The target is a tyrosine-type recombinase/integrase from Corynebacterium, a member of a family of enzymes that cut and rejoin DNA. The site is a largely helical surface flanked by loops, where nonpolar side chains lie among histidines and arginines. The binder is a 66-residue helical minibinder.

Target sequence: MPDALIADALQAAPNDVRLAIEIMAVCGLRRAECACVHARDVEPVGKGWMLRVKGKGGHVRTVPCPARLARRISSAGAWLFPGDDHGHISPAWLGKRVTRYLPEGWTPHKLRHRFASVAYADGGRDLRAVQAALGHASIATTQIYVSTDDDAVARSVQAAWKIAI

Starting binder sequence: YEHIIRMLERMAARVEEQIIQTWLAPDLVEEESEAAARRRQRTLDRLFRRLSILRRRLAYYRRLAA

All structures and changes in binding described here come from computation, not from measurement. Each candidate is made from, and compared with, the best design so far, called the template.

At the start, the binder's first helix supplies most of the interface. Its Ile19, Ile20, Trp23 and Leu24 cover a patch that includes target Ala116, Tyr120, Leu127 and Leu134, while its Glu16, Glu17 and Asp27 make polar contacts. From the second helix, Gln41 and Phe48 reach target Thr141 and Tyr145, respectively.

Glu16Asp is predicted to impair binding. Binder Glu16 lies against target Tyr120, hydrogen-bonds to it and forms a salt bridge with target Arg125. Aspartate keeps the charge but may be too short for these contacts, and the candidate cannot be placed reliably on the target.

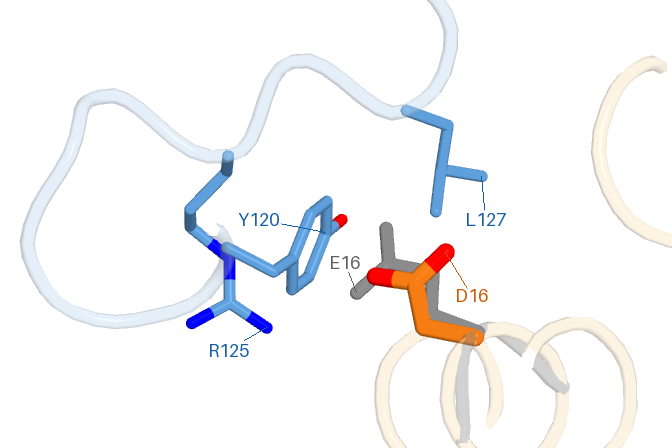
Glu16Asp laid onto the template's pose, with the old side chain in gray, the new in orange, and target Tyr120, Arg125 and Leu127 in blue. Only one of the repeated predictions is pictured each time, with dashes for its possible hydrogen bonds; some don't hold up in repeat predictions, and the text doesn't count them.

The pair Glu16Leu/Ile20Asn is predicted to be harmful. Leucine cannot make the glutamate's polar contacts, and asparagine puts an amide where binder Ile20 rests on target Ala116 and Tyr120. No dependable binding mode emerges, and either substitution could be responsible.

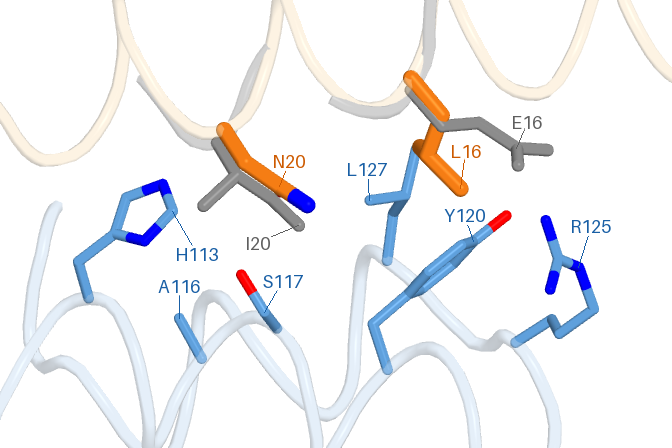
Glu16Leu/Ile20Asn laid onto the template's pose, near target Ala116, Tyr120 and Arg125.

Glu16Met is predicted to be harmless, though no improvement. Methionine trades the hydrogen bond and salt bridge for packing against target Tyr120 and Leu127. Nearby, binder Ile20 shifts from target Tyr120 toward His113 and Ser117. Nonpolar contact seems able to stand in for the polar bonds, but the template stays as it is.

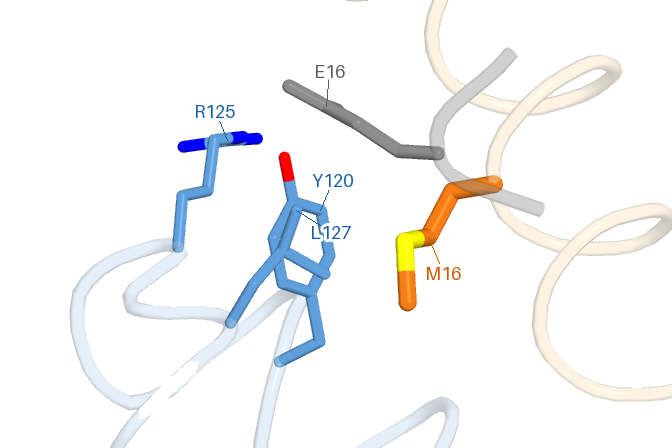
Glu16Met beside target Tyr120, Arg125 and Leu127.

In the second helix, Gln41Glu/Arg55Gln leaves predicted binding about the same. Binder position 41 loses its hydrogen bond to target Thr141 and only brushes Ser138, while position 55 gives up marginal contact with target Tyr120, Arg125 and Leu127. These contacts appear to be worth little, and the pair is not kept.

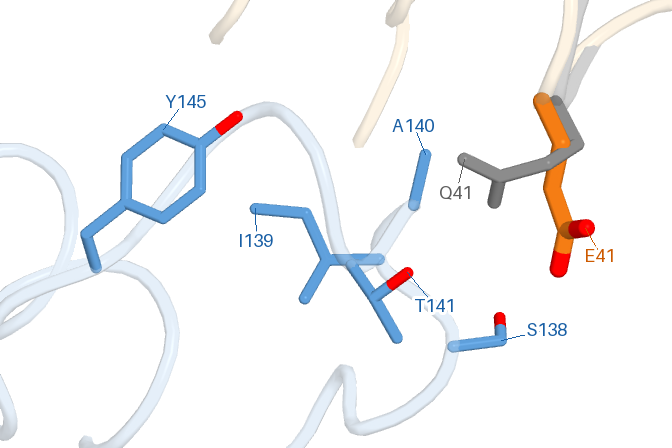
Gln41Glu with target Ser138, Ala140 and Thr141.

Leu24Phe is predicted to impair binding. In the template, this first-helix leucine fits against target Arg112, His113 and Leu134. With phenylalanine the binder's placement becomes uncertain, perhaps because the space cannot take a larger, rigid ring.

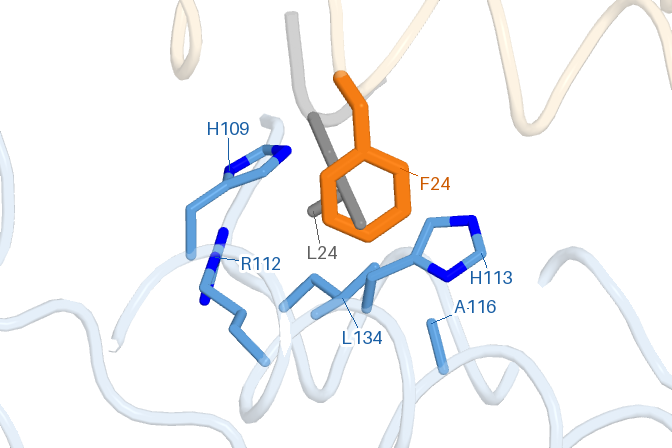
Leu24Phe among target Arg112, His113 and Leu134.

Together, Ile20Tyr/Gln21Leu are predicted to be harmful. Binder Ile20 sits on target Ala116 and Tyr120, whereas its neighbor Gln21 only grazes target His113. That makes the tyrosine the likelier cause, but the candidate has no reliable pose and does not separate the substitutions.

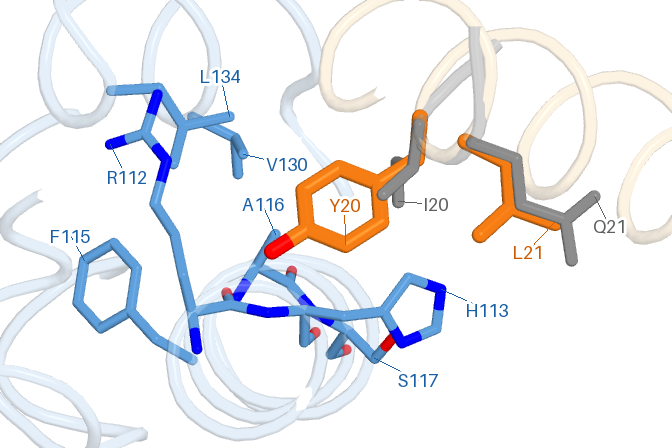
Ile20Tyr/Gln21Leu laid onto the template's pose, with target His113, Ala116 and Ser117.

Gln21Val/Gln41Glu is predicted to be harmless. Valine skims target His113 much as the glutamine does, and binder position 41 exchanges its hydrogen bond to target Thr141 for contact with Ala140. With no clear gain, neither substitution is carried forward.

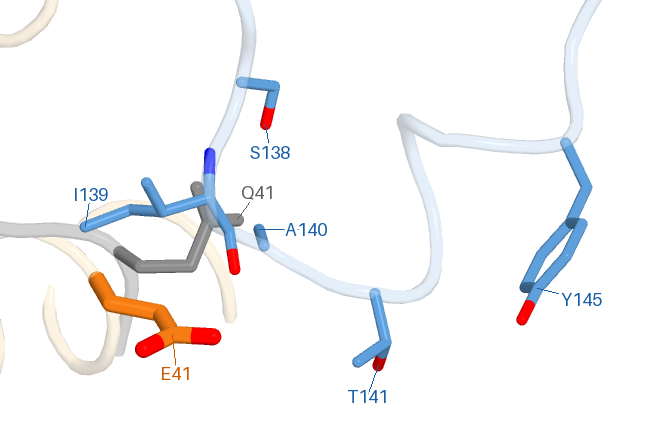
Gln41Glu near target Ala140 and Thr141.

On its own, Ile20Tyr is predicted to impair binding. No convincing complex forms, so the tyrosine is enough to account for the earlier loss with Gln21Leu. The isoleucine lies over the small target Ala116, close to the helix that bears it, where a bulky ring probably lacks room.

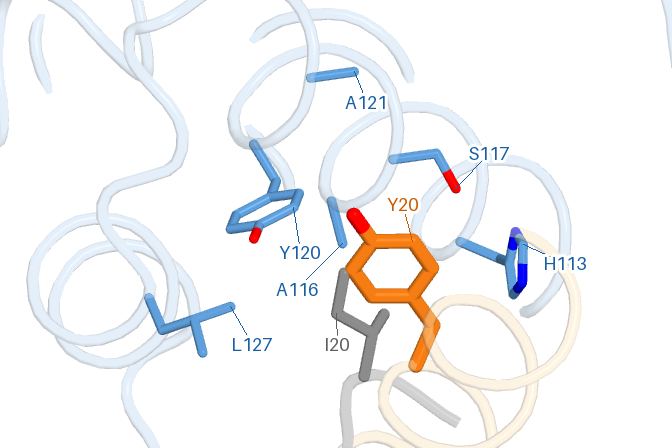
Ile20Tyr with target Ala116, Ser117 and Tyr120.

Trp23Phe/Phe48Tyr, with a substitution in each helix, is predicted to improve binding. Binder Trp23 lies against target Leu127, Gln131 and His136; phenylalanine keeps Leu127 and Gln131, adds Leu134 and makes a backbone hydrogen bond to His136. The ring at binder position 48 moves from target Tyr145 to Leu127, and binder Pro26 gains a backbone hydrogen bond to target Lys56. The smaller ring at position 23 may let the helix seat more closely, although neither substitution is tested alone. This candidate becomes the template.

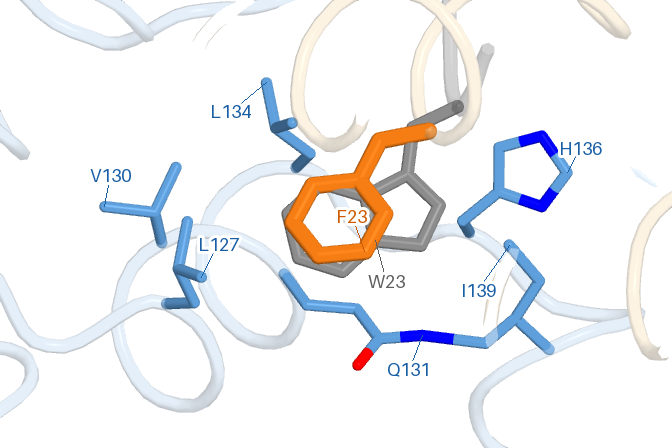
Trp23Phe among target Leu127, Gln131, Leu134 and His136.

Repeated on the new template, Gln41Glu/Arg55Gln is predicted to be harmless. Binder Gln41 scarcely reaches target Ile139, whereas glutamate hydrogen-bonds to Ser138 and rests against Ala140. Binder Arg55, however, now has a hydrogen bond to target Tyr120, which glutamine loses. Gain and loss may cancel, or both may be small; the pair is not retained.

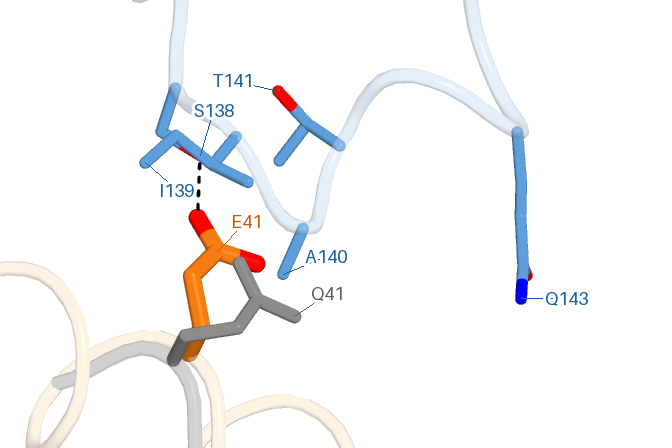
Gln41Glu beside target Ser138, Ile139 and Ala140.

Glu16Val is predicted to be helpful. Valine still lies against target Tyr120, although the hydrogen bond and the salt bridge to Arg125 are gone and binder Ile20 no longer touches that tyrosine. A compact nonpolar group may cover the ring without the cost of stripping water from a carboxylate or ordering a flexible methionine. Val16 joins the template.

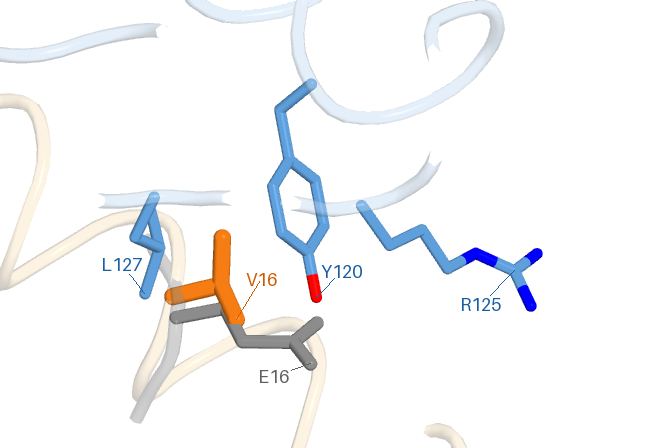
Glu16Val with target Tyr120, Arg125 and Leu127.

Ile20Ser is predicted to impair binding severely. The isoleucine covers target Ala116, and with serine the binder finds no well-defined position. A small polar side chain presumably leaves that surface unfilled. Taken with the tyrosine result, this suggests a need for both moderate size and nonpolar character.

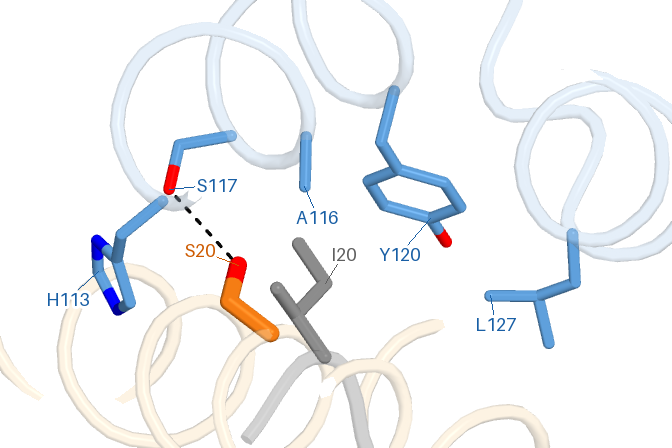
Ile20Ser near target His113, Ala116 and Ser117.

Val16Arg is predicted to be very harmful. A long, positively charged side chain replaces the valine on target Tyr120, and no trustworthy pose remains. Repulsion from target Arg125, the original glutamate's partner, is a plausible cause.

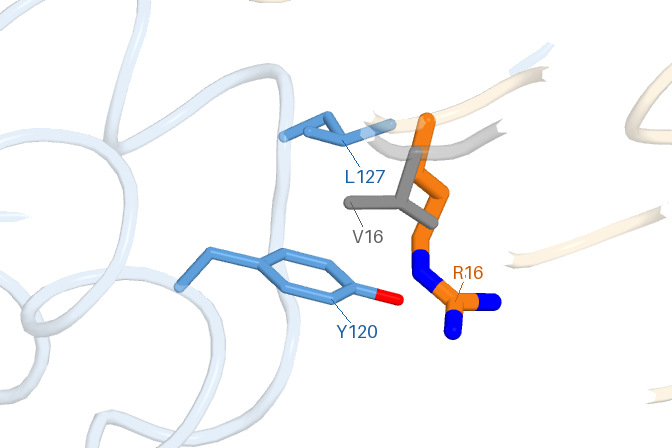
Val16Arg beside target Tyr120 and Leu127.

For Asp27Tyr, the prediction is greatly impaired binding. Binder Asp27, in the first helix, forms salt bridges with target Arg30 and Arg112, which a neutral ring cannot do. The modelled binder adopts a different pose, with the tyrosine against target Glu22, Val26 and Leu69. The aspartate's charge pairing thus appears to help hold the binder in place.

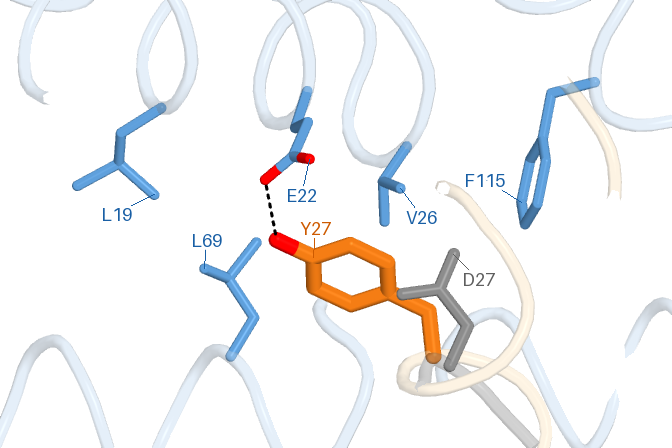
Asp27Tyr with the old binder laid onto the new pose, near target Glu22, Val26 and Leu69.

The reversion Tyr48Phe is predicted to improve binding. Without the hydroxyl, the ring keeps its contact with target Leu127 and also lies against Arg128. This suggests that Phe23 was behind the earlier joint gain, though the template has since changed at position 16. Phe48 is carried forward.

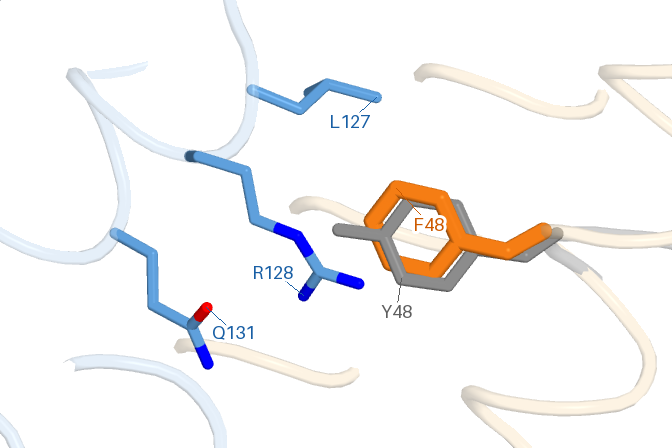
Tyr48Phe with target Leu127, Arg128 and Gln131.

Ile19Ala/Gln41Phe is predicted to be helpful. Alanine still touches target Leu127, and neither residue at binder position 41 has a lasting contact with the target. Elsewhere, binder Ile20 gains target His113 and binder Pro26 gains target Ala137, while binder Val16 loses a contact with Leu127. These shifts do not clearly explain the gain or assign it to either substitution. Both enter the template.

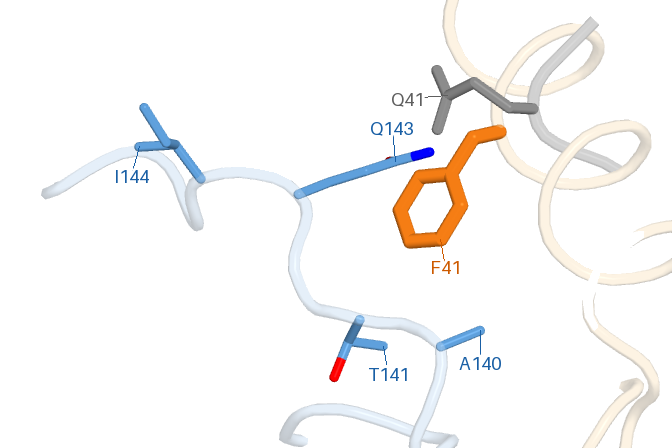
Gln41Phe with target Ala140, Thr141, Gln143 and Ile144.

Phe48Leu is predicted to impair binding sharply. Leucine holds on to target Leu127 but loses Arg128, and a new contact between binder Arg55 and target Arg125 does not compensate. A broad, flat ring seems better able to span the target's leucine and the long arginine side chain beside it.

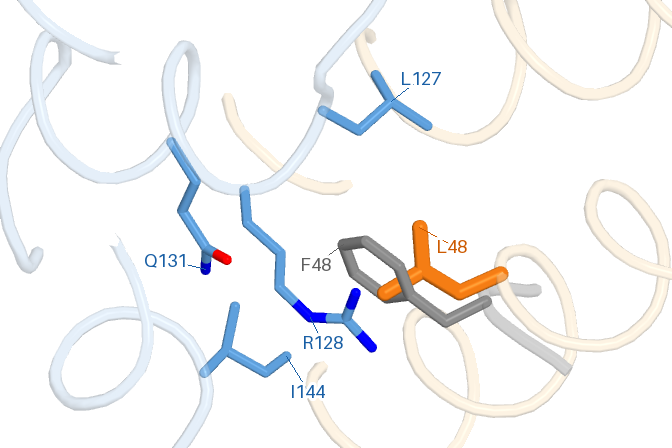
Phe48Leu near target Leu127, Arg128 and Gln131.

The combination Asp27Asn/Phe41Tyr is predicted to be very harmful. Asparagine loses the salt bridges to target Arg30 and Arg112 and makes only glancing contact with His109. Binder Tyr41 hydrogen-bonds to the backbone of target Ala137, which binder Pro26 no longer touches. The missing charge is the likely cause, in keeping with Asp27Tyr, but it is not isolated here.

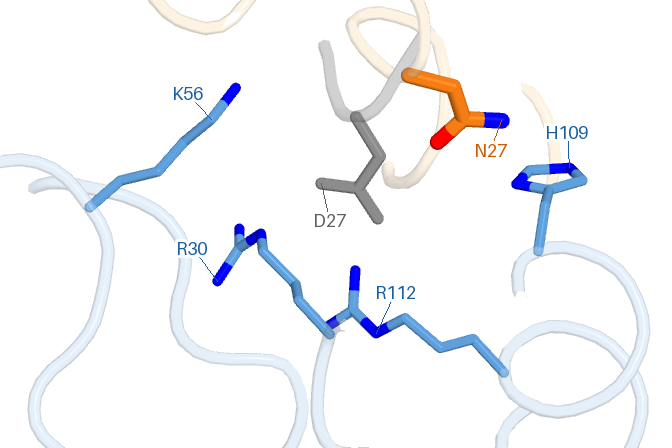
Asp27Asn among target Arg30, Lys56, His109 and Arg112.

Phe23Met is predicted to impair binding. Methionine meets the same target residues, Leu127, Gln131 and Leu134, and binder Leu51 even gains contact with Leu127, so the contacts alone do not explain the loss. A rigid phenyl ring may simply fill this space better than a flexible chain. The template keeps Phe23.

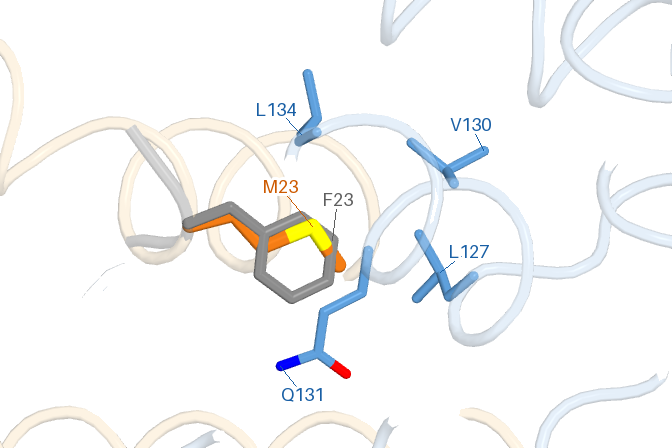
Phe23Met with target Leu127, Gln131 and Leu134.

The best design overall is Glu16Val/Ile19Ala/Trp23Phe/Gln41Phe. It has a confidently modelled interface and is predicted to bind far better than the starting design.

Final binder sequence: YEHIIRMLERMAARVVEQAIQTFLAPDLVEEESEAAARRRFRTLDRLFRRLSILRRRLAYYRRLAA

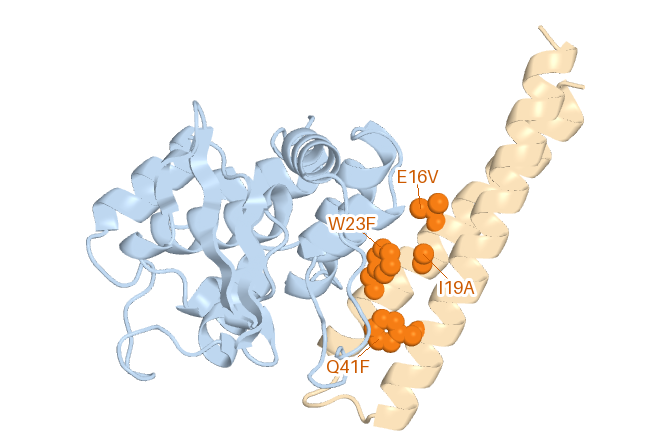
The whole final complex, with the target in pale blue, the binder in pale orange and the side chains that differ from the start as orange spheres.

Against this target, the predictions favor a closely fitted nonpolar face on the binder's first helix, with an acidic anchor beside it. Binder position 16 does best with a compact valine on target Tyr120, position 20 with isoleucine over target Ala116, and position 24 with leucine against target Arg112, His113 and Leu134. Phenylalanine is favored at binder positions 23 and 48, both against target Leu127, and aspartate at position 27, paired with target Arg30 and Arg112. Binder positions 21, 41 and 55 appear more tolerant, and alanine suffices at position 19.

The predictions disfavor aspartate or arginine at binder position 16, aromatic rings at 20 or 24, a small polar residue at 20, methionine at 23, leucine or tyrosine at 48, and loss of the negative charge at 27.